Side-chain changes in a minibinder against a Streptomyces HTH hxlR-type domain-containing protein

The target was an HTH hxlR-type domain-containing protein from Streptomyces.

Target sequence: MAACTTLPPLTADADLAAAFEVLGQKWNGIILHTLATRPARYGELRTAIRPISTKMLAARLRELVDAGLVTHAQLPPGPATYTLTADGRALLTALEHIRTWWQQRIPATPPIS

Starting binder sequence: NPIAEKIAYLRRRLRRLRRRLAAAGGLRLLAQGEDEESEEGVPEETKNLVHDIRFVRWEIRKYQRRLRAQ

Structure prediction before any mutation:
């Protein structure tokens, strides 16, 4: 006798939603991954991420600093550089999994007899 | 007060950056909007200085809001 059947409710994960408020913004993942190589000045990031506009890069860097993923380091007497925080570096592990998945993804194989 | 100390540090940094931009003849670039990729003929270091000044000013405003909220 199956008088009532219920399915588990569908819910969006709050932590994943919060993470994708940052990672879902264009350029944020690329900026973070680019900084994994070394700290960089604004102009170096502009050159590395060529299509990004000056206004967009500035806005993204402010957002990433506000999110605690990047810091604006001011070393003596050199120019200021952007550097990953501990949280930003920890997030690189997730970005590397995404990159690896893409590299290992097998597109449709051309027909072979 | 750590927030006030941070603001004081940022203000000293801002003064040094503005002096460097002035020596490069670039102070008028601060009156322009952030919406251009680059000015034709502007050296890269001058553009970096303009960006750094704008960022430090944004940081100062952020910490000022925190200080007033205490």
């Amino acid at each position: 006798m199956a008088a009532c059947t219920t399915l588990p409710p569908l819910t969006a994960d709050a932590d994943l939603a919060a993470a994708f408020e940052v990672l879902g913004q264009k350029w944020n993942g690329i900026i973070l991954h680019t900084l994994a190589t070394r700290p960089a000045r604004y102009g170096e990031l502009r050159t590395a991420i060529r299509p990004i506009s000056t206004k967009m890069l500035a806005a993204r860097l402010r957002e990433l600093v506000d999110a605690g993923l990047v810091t604006h380091a001011q070393l003596p007497p050199g120019p200021a550089t952007y550097t990953l925080t501990a949280d930003g570096r920890a997030l690189l592990t997730a970005l590397e999994h995404i990159r690896t998945w893409w590299q290992q993804r097998i597109p449709a194989t051309p027909p072979i007899s | 007060n750590p927030i006030a100390e941070k603001i004081a540090y940022l203000r000293r940094r801002l003064r040094r950056l503005r002096r460097r931009l002035a020596a490069a003849g670039g102070l008028r670039l601060l009156a322009q909007g952030e919406d251009e990729e680059s000015e034709e003929g502007v050296p890269e270091e001058t553009k970096n200085l303009v960006h750094d000044i704008r960022f430090v000013r944004w940081e100062i405003r952020k910490y000022q809001r925190r200080l007033r909220a205490q």

However plausible they seem, all structures and binding outcomes described here were computed rather than measured.

1. The mutant carrying E36D and W58Y came out ahead of the starting binder in the prediction. In a binder loop, E36 had only grazed target T54, whereas the shorter D36 hydrogen-bonded to its side chain and backbone and formed a salt bridge with target R46. On binder helix 3, Y58 gave up tryptophan's contact with target V65 but stayed against R62 and D66, adding a hydrogen bond to D66. Either change may have helped, and both were kept.

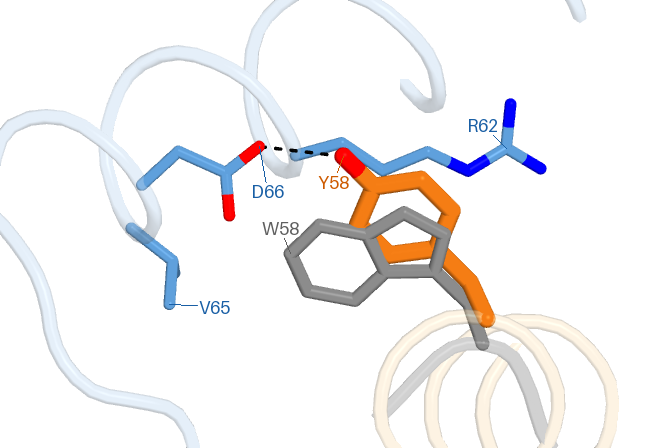
W58Y beside target R62, V65 and D66, with the old side chain gray, the new one orange and target residues blue. These views use one predicted model apiece and draw its polar contacts as dashes; a bond that most other predictions lack is treated as absent in the text.

2. With E34H and D52V, the binder fell far behind the best design so far in the prediction. Binder E34 had formed a salt bridge with target R62, and D52 had hydrogen-bonded to target H72. The mutant could not be placed reliably, so the importance of one or both carboxylates remained an inference.

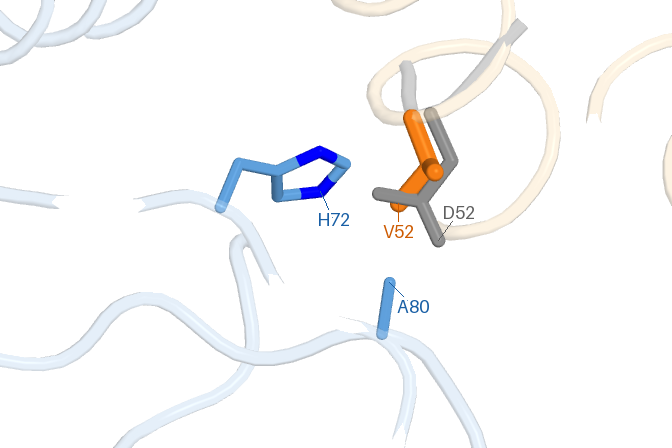
D52V overlaid on the earlier design's pose, near target H72 and A80.

3. F55Q together with Y58Q also came out far behind in the prediction. Binder F55 had rested against target R62, V65, H72 and Y82, and Y58 against R62 and D66. No dependable complex emerged, perhaps because two polar glutamines could not replace the broad packing surfaces of the rings.

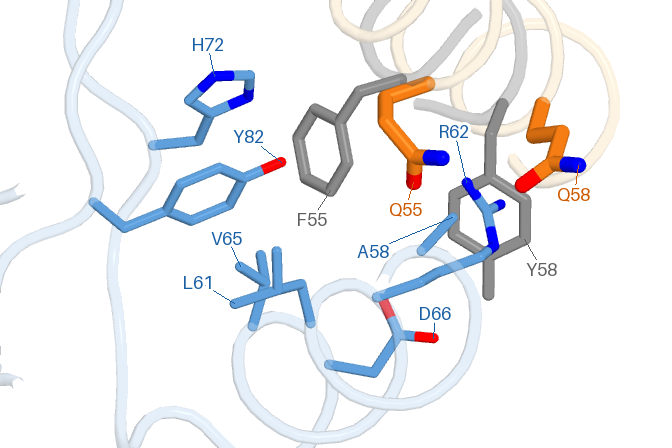
F55Q and Y58Q with target A58, L61, R62, V65, D66, H72 and Y82.

4. F55M alone moved the binder ahead in the prediction and was carried forward. Methionine retained the ring's target partners and also reached L61, suggesting that a flexible hydrophobic chain fitted this site better. Elsewhere, binder E39 gained a hydrogen bond to target T54 and binder E59 met target V65, while binder H51 lost its contacts with target A58 and Y82.

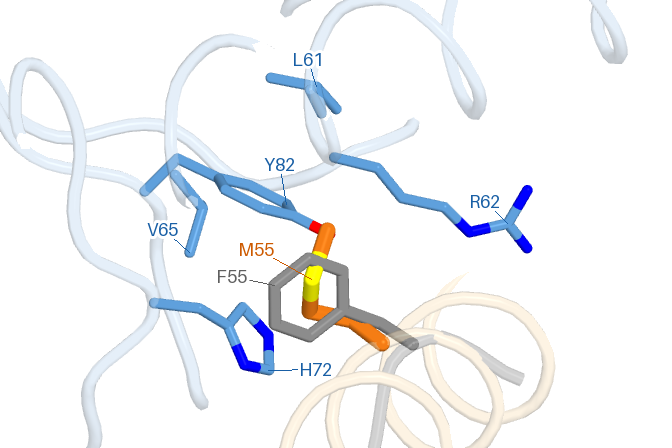
F55M among target L61, R62, V65, H72 and Y82.

5. The prediction put Y58N far behind the new best design. Asparagine still touched target R62 but lost both the packing and the hydrogen bond with D66. Binder M55 also drew away from target L61 and V65, and binder D52 lost a salt bridge with target R41. Although binder H51 recovered its earlier contacts, a small polar residue at 58 seemed to loosen the surrounding interface.

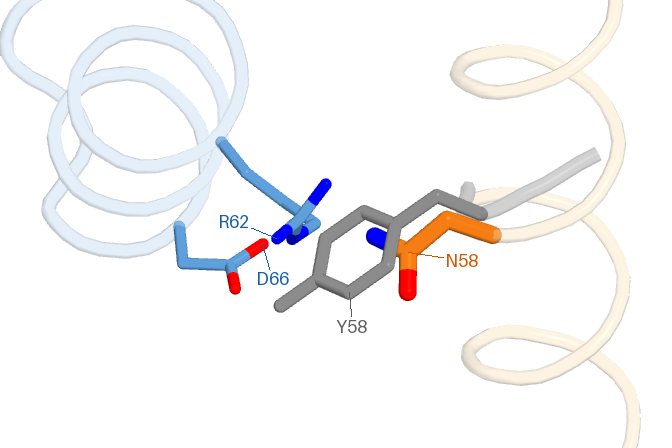
Y58N beside target R62 and D66.

6. Y58F combined with K62M came out ahead in the prediction, and this mutant became the best design so far. F58 packed against target R62 and D66 without tyrosine's hydrogen bond. One helical turn along, M62 traded lysine's salt bridge with target D66 for packing against V65 and D66. Binder R66 picked up a salt bridge to that aspartate and a hydrogen bond to its backbone, plausibly compensating. Neither change was tested alone.

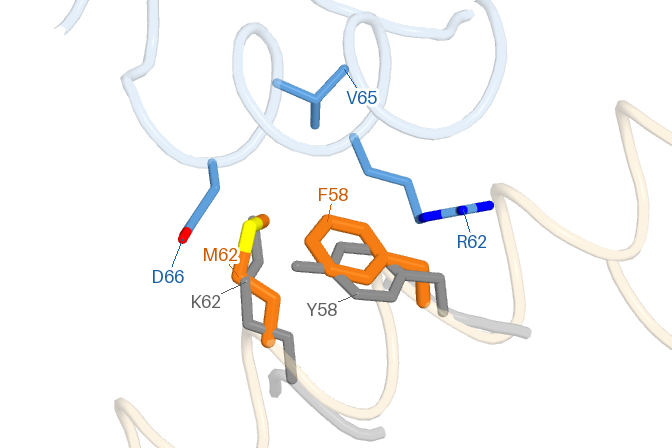
Y58F and K62M with target R62, V65 and D66.

7. R13S with H51F finished about level in the prediction and was not kept. On binder helix 1, S13 touched target Q74 without arginine's hydrogen bond, while binder Y9 gained one to the Q74 backbone. F51 kept histidine's contact with target Y42 and added T54 and A58. These gains and losses may have been minor or may have cancelled.

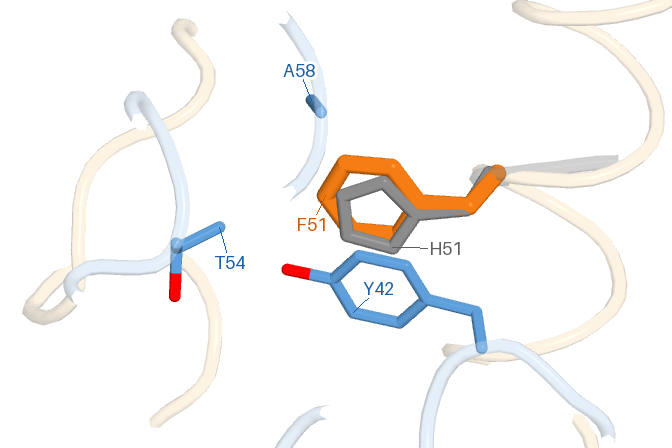
H51F near target Y42, T54 and A58.

8. Restoring two starting residues through M55F and F58W left the mutant far behind in the prediction. F55 touched the same target residues as methionine, including L61, and W58 added target V65 to R62 and D66. The contacts did not explain the result, although two bulkier neighbours may have been hard to accommodate together.

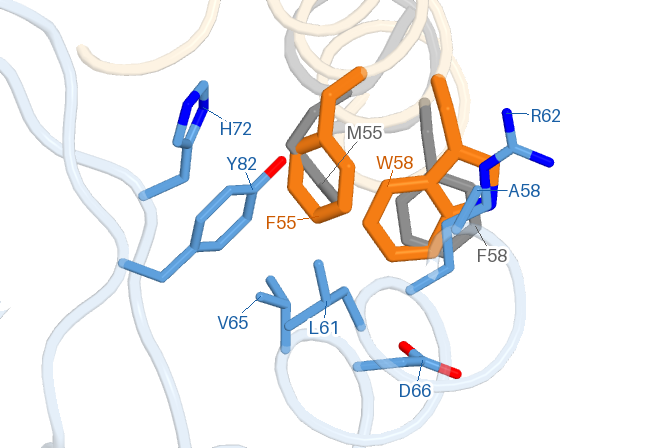
M55F and F58W with target A58, L61, R62, V65, D66, H72 and Y82.

9. The D52H and F58S mutant trailed far behind in the prediction and had no trustworthy bound arrangement. Binder D52 had linked target R41 and H72, and F58 had covered target R62 and D66. Histidine removed the negative charge and serine removed the ring, either of which could have been responsible.

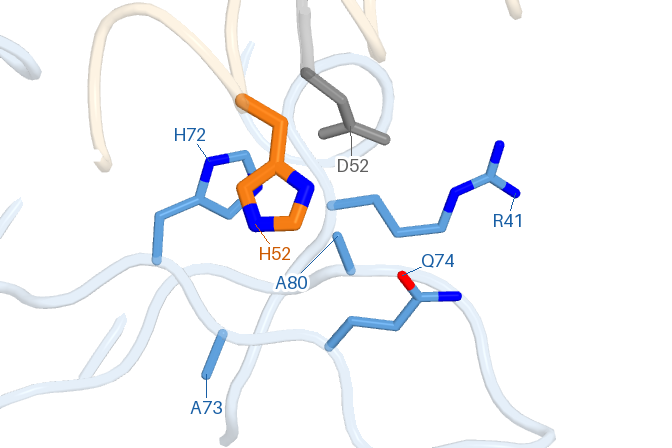
D52H near target R41, H72, A73, Q74 and A80.

10. H51Y by itself sent the binder far behind in the prediction. Histidine had lain against target Y42, but the mutant's position on the target was uncertain. Because phenylalanine had been tolerated here alongside R13S, tyrosine's extra hydroxyl seemed a likelier problem than its ring.

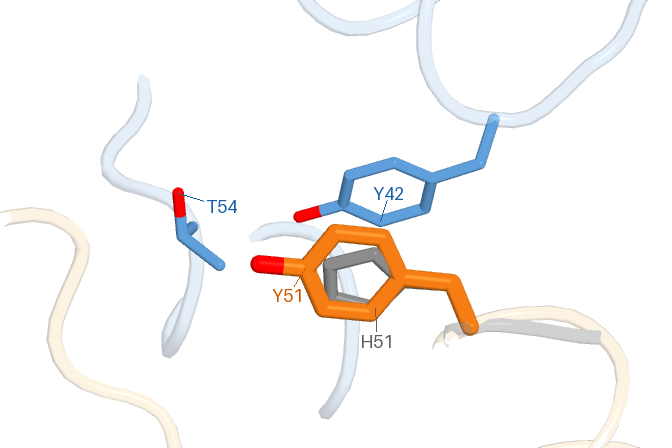
H51Y overlaid on the earlier design's pose, near target Y42 and T54.

11. M55L came out far behind the best design so far in the prediction. Leucine kept target R62, V65, H72 and Y82 but did not reach L61, and binder E39 stopped packing against target T54. Hydrophobicity alone was apparently insufficient: the shorter, branched chain probably matched the site less well than methionine.

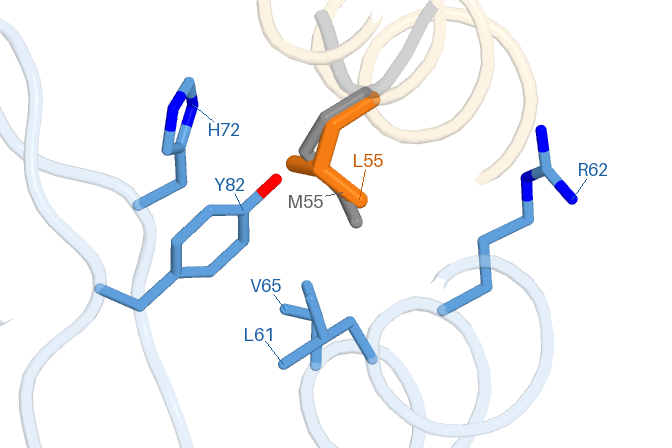
M55L among target L61, R62, V65, H72 and Y82.

12. Pairing E39H with M55R placed the mutant far behind in the prediction, with no well-defined complex. Binder loop residue E39 had hydrogen-bonded to target T54, and M55 had occupied the site around target L61 and V65. A positive charge in that largely nonpolar site, close to target R62, was a plausible cause, though E39H may have contributed.

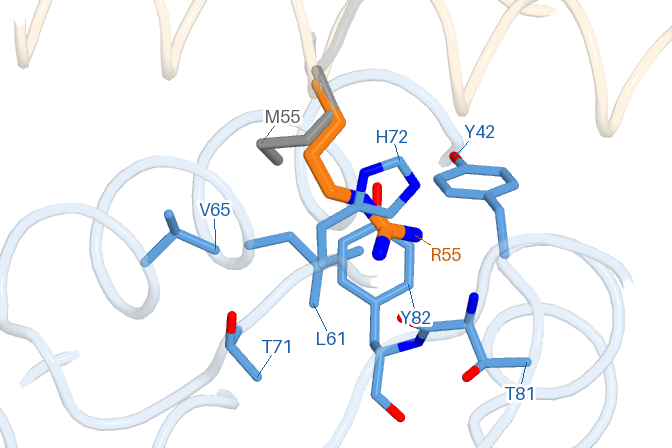
M55R overlaid on the earlier design's pose, with target Y42, L61, V65, T71, H72, T81 and Y82.

13. R20V and D36E left the prediction essentially unchanged and were not retained. On binder helix 1, R20 had only brushed target Q74, and valine made no lasting contact. E36 preserved the salt bridge with target R46 but lost the hydrogen bonds to T54, while binder E34 gained packing against target K55. Those hydrogen bonds appeared dispensable in this setting.

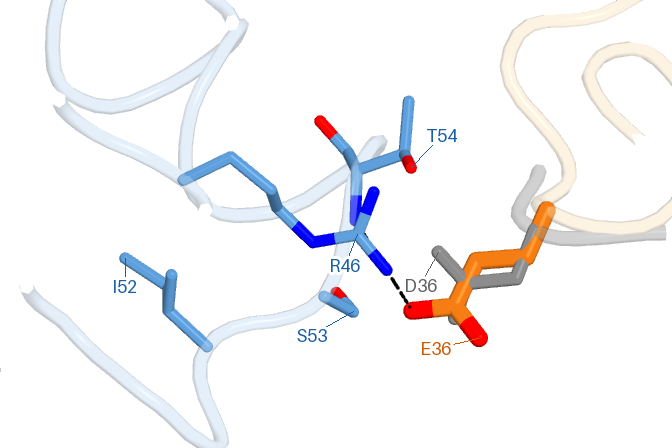
D36E beside target R46, I52, S53 and T54.

14. In the prediction, R13Y with H51M ran roughly even with the best design so far, which stayed in place. Y13 packed against target Q74 without arginine's hydrogen bond, and M51 replaced histidine against target Y42. New contacts elsewhere included a salt bridge from binder E39 to target R46. Both positions again seemed to allow some variation.

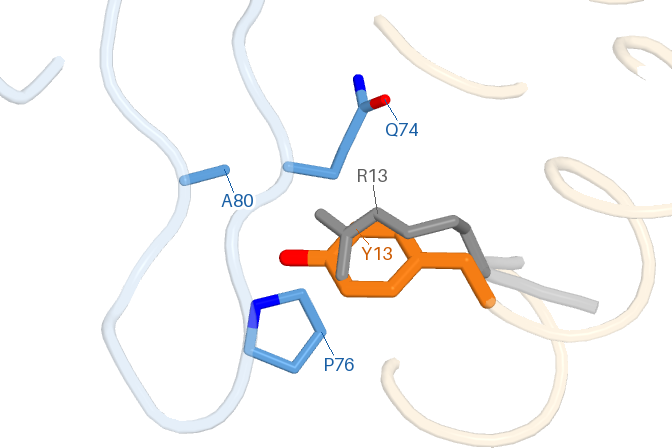
R13Y near target Q74, P76 and A80.

15. D52E and E59D together dropped far behind in the prediction. E52 still hydrogen-bonded to target H72 but lost its packing there and the salt bridge with R41. Binder E45 and N48 also lost contacts with that arginine. D59 exchanged packing against target V65 for hydrogen bonds to H72 and Q74. Since charge was conserved, side-chain length probably mattered at one or both positions.

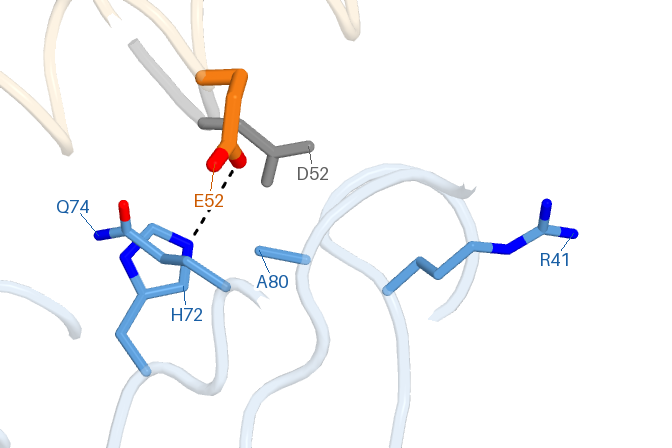
D52E near target R41, H72, Q74 and A80.

16. The mutant bearing R13E and E59D likewise ended far behind in the prediction. E13 touched target Q74 and P76 but lacked arginine's hydrogen bond, and D59 scarcely reached target V65 and H72. Despite gains elsewhere, binder D52 lost its hold on target R41 and H72. Both mutants containing E59D had thus fared poorly, but neither isolated its effect.

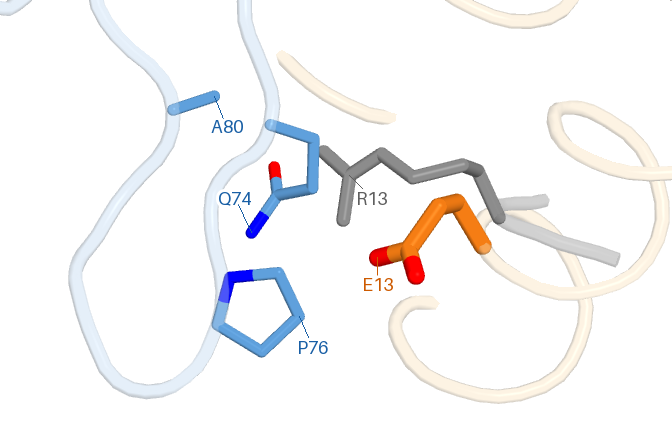
R13E near target Q74, P76 and A80.

17. F58M came out behind in the prediction. Methionine kept target R62 but contacted V65 in place of D66. Binder M62 lost its packing against target V65, and binder R66 lost its hydrogen bond to the target D66 backbone. A flat ring may have supported this end of the helix better than a flexible chain.

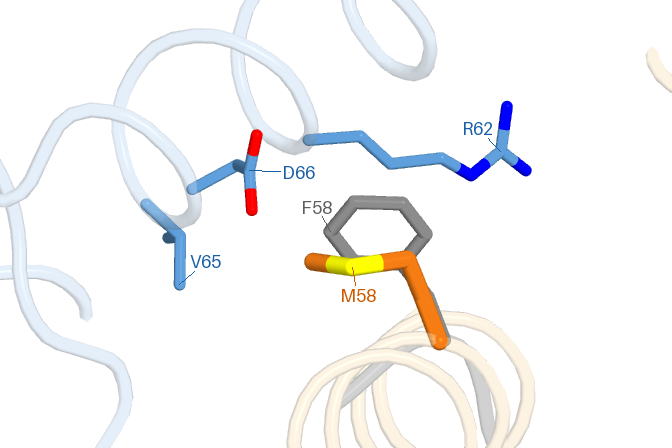
F58M beside target R62, V65 and D66.

18. With N48L and F58K, the binder landed far behind in the prediction and could not be positioned with confidence. Binder N48 had packed against target R41 and hydrogen-bonded to the G43 backbone, a bond unavailable to leucine's side chain. Lysine replaced the ring at 58 with a positive charge that target R62 might have repelled. The two effects could not be separated.

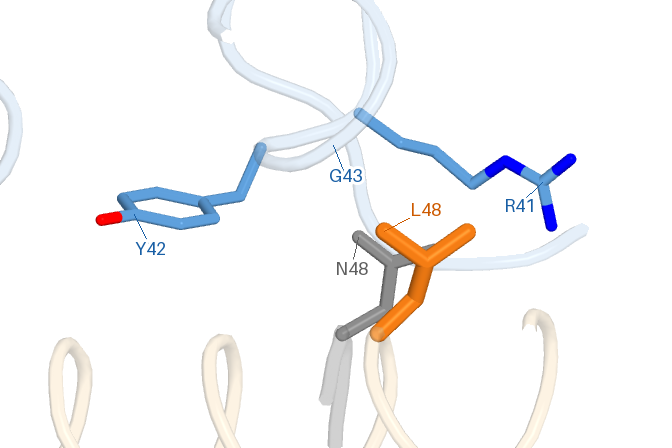
N48L near target R41, Y42 and G43.

Mutant 6 was the best design overall, carrying E36D, F55M, W58F (by way of tyrosine) and K62M. It came out far ahead of the starting binder in the prediction, with a confidently modelled interface.

Final binder sequence: NPIAEKIAYLRRRLRRLRRRLAAAGGLRLLAQGEDDESEEGVPEETKNLVHDIRMVRFEIRMYQRRLRAQ

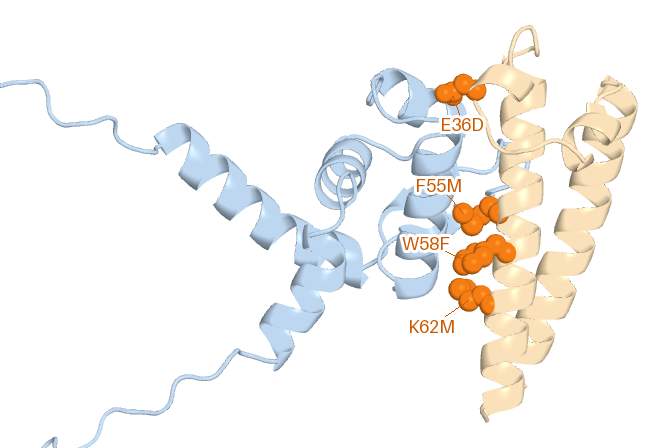
The final complex, with the target pale blue, the binder pale orange and side chains that differ from the start as orange spheres.

The predictions favored an interface carried by binder helix 3. Position 55 did best as methionine, among target L61, R62, V65, H72 and Y82. Position 58 suited phenylalanine or tyrosine against target R62 and D66, with phenylalanine accompanied by binder M62 and R66. The favored polar contacts joined binder E45, N48 and D52 to target R41, G43 and H72, and the acidic binder loop residues E34, D36 and E39 to target R62, R46 and T54. Binder positions 13, 20, 36 and 51 tolerated some paired changes.

Single changes argued against leucine at 55, asparagine or methionine at 58, and tyrosine at 51. Less directly, paired changes argued against polar or charged replacements at 55 and 58, restoring F55 and W58 together, removing the acids at 34 and 52, and altering their length at 52 and 59.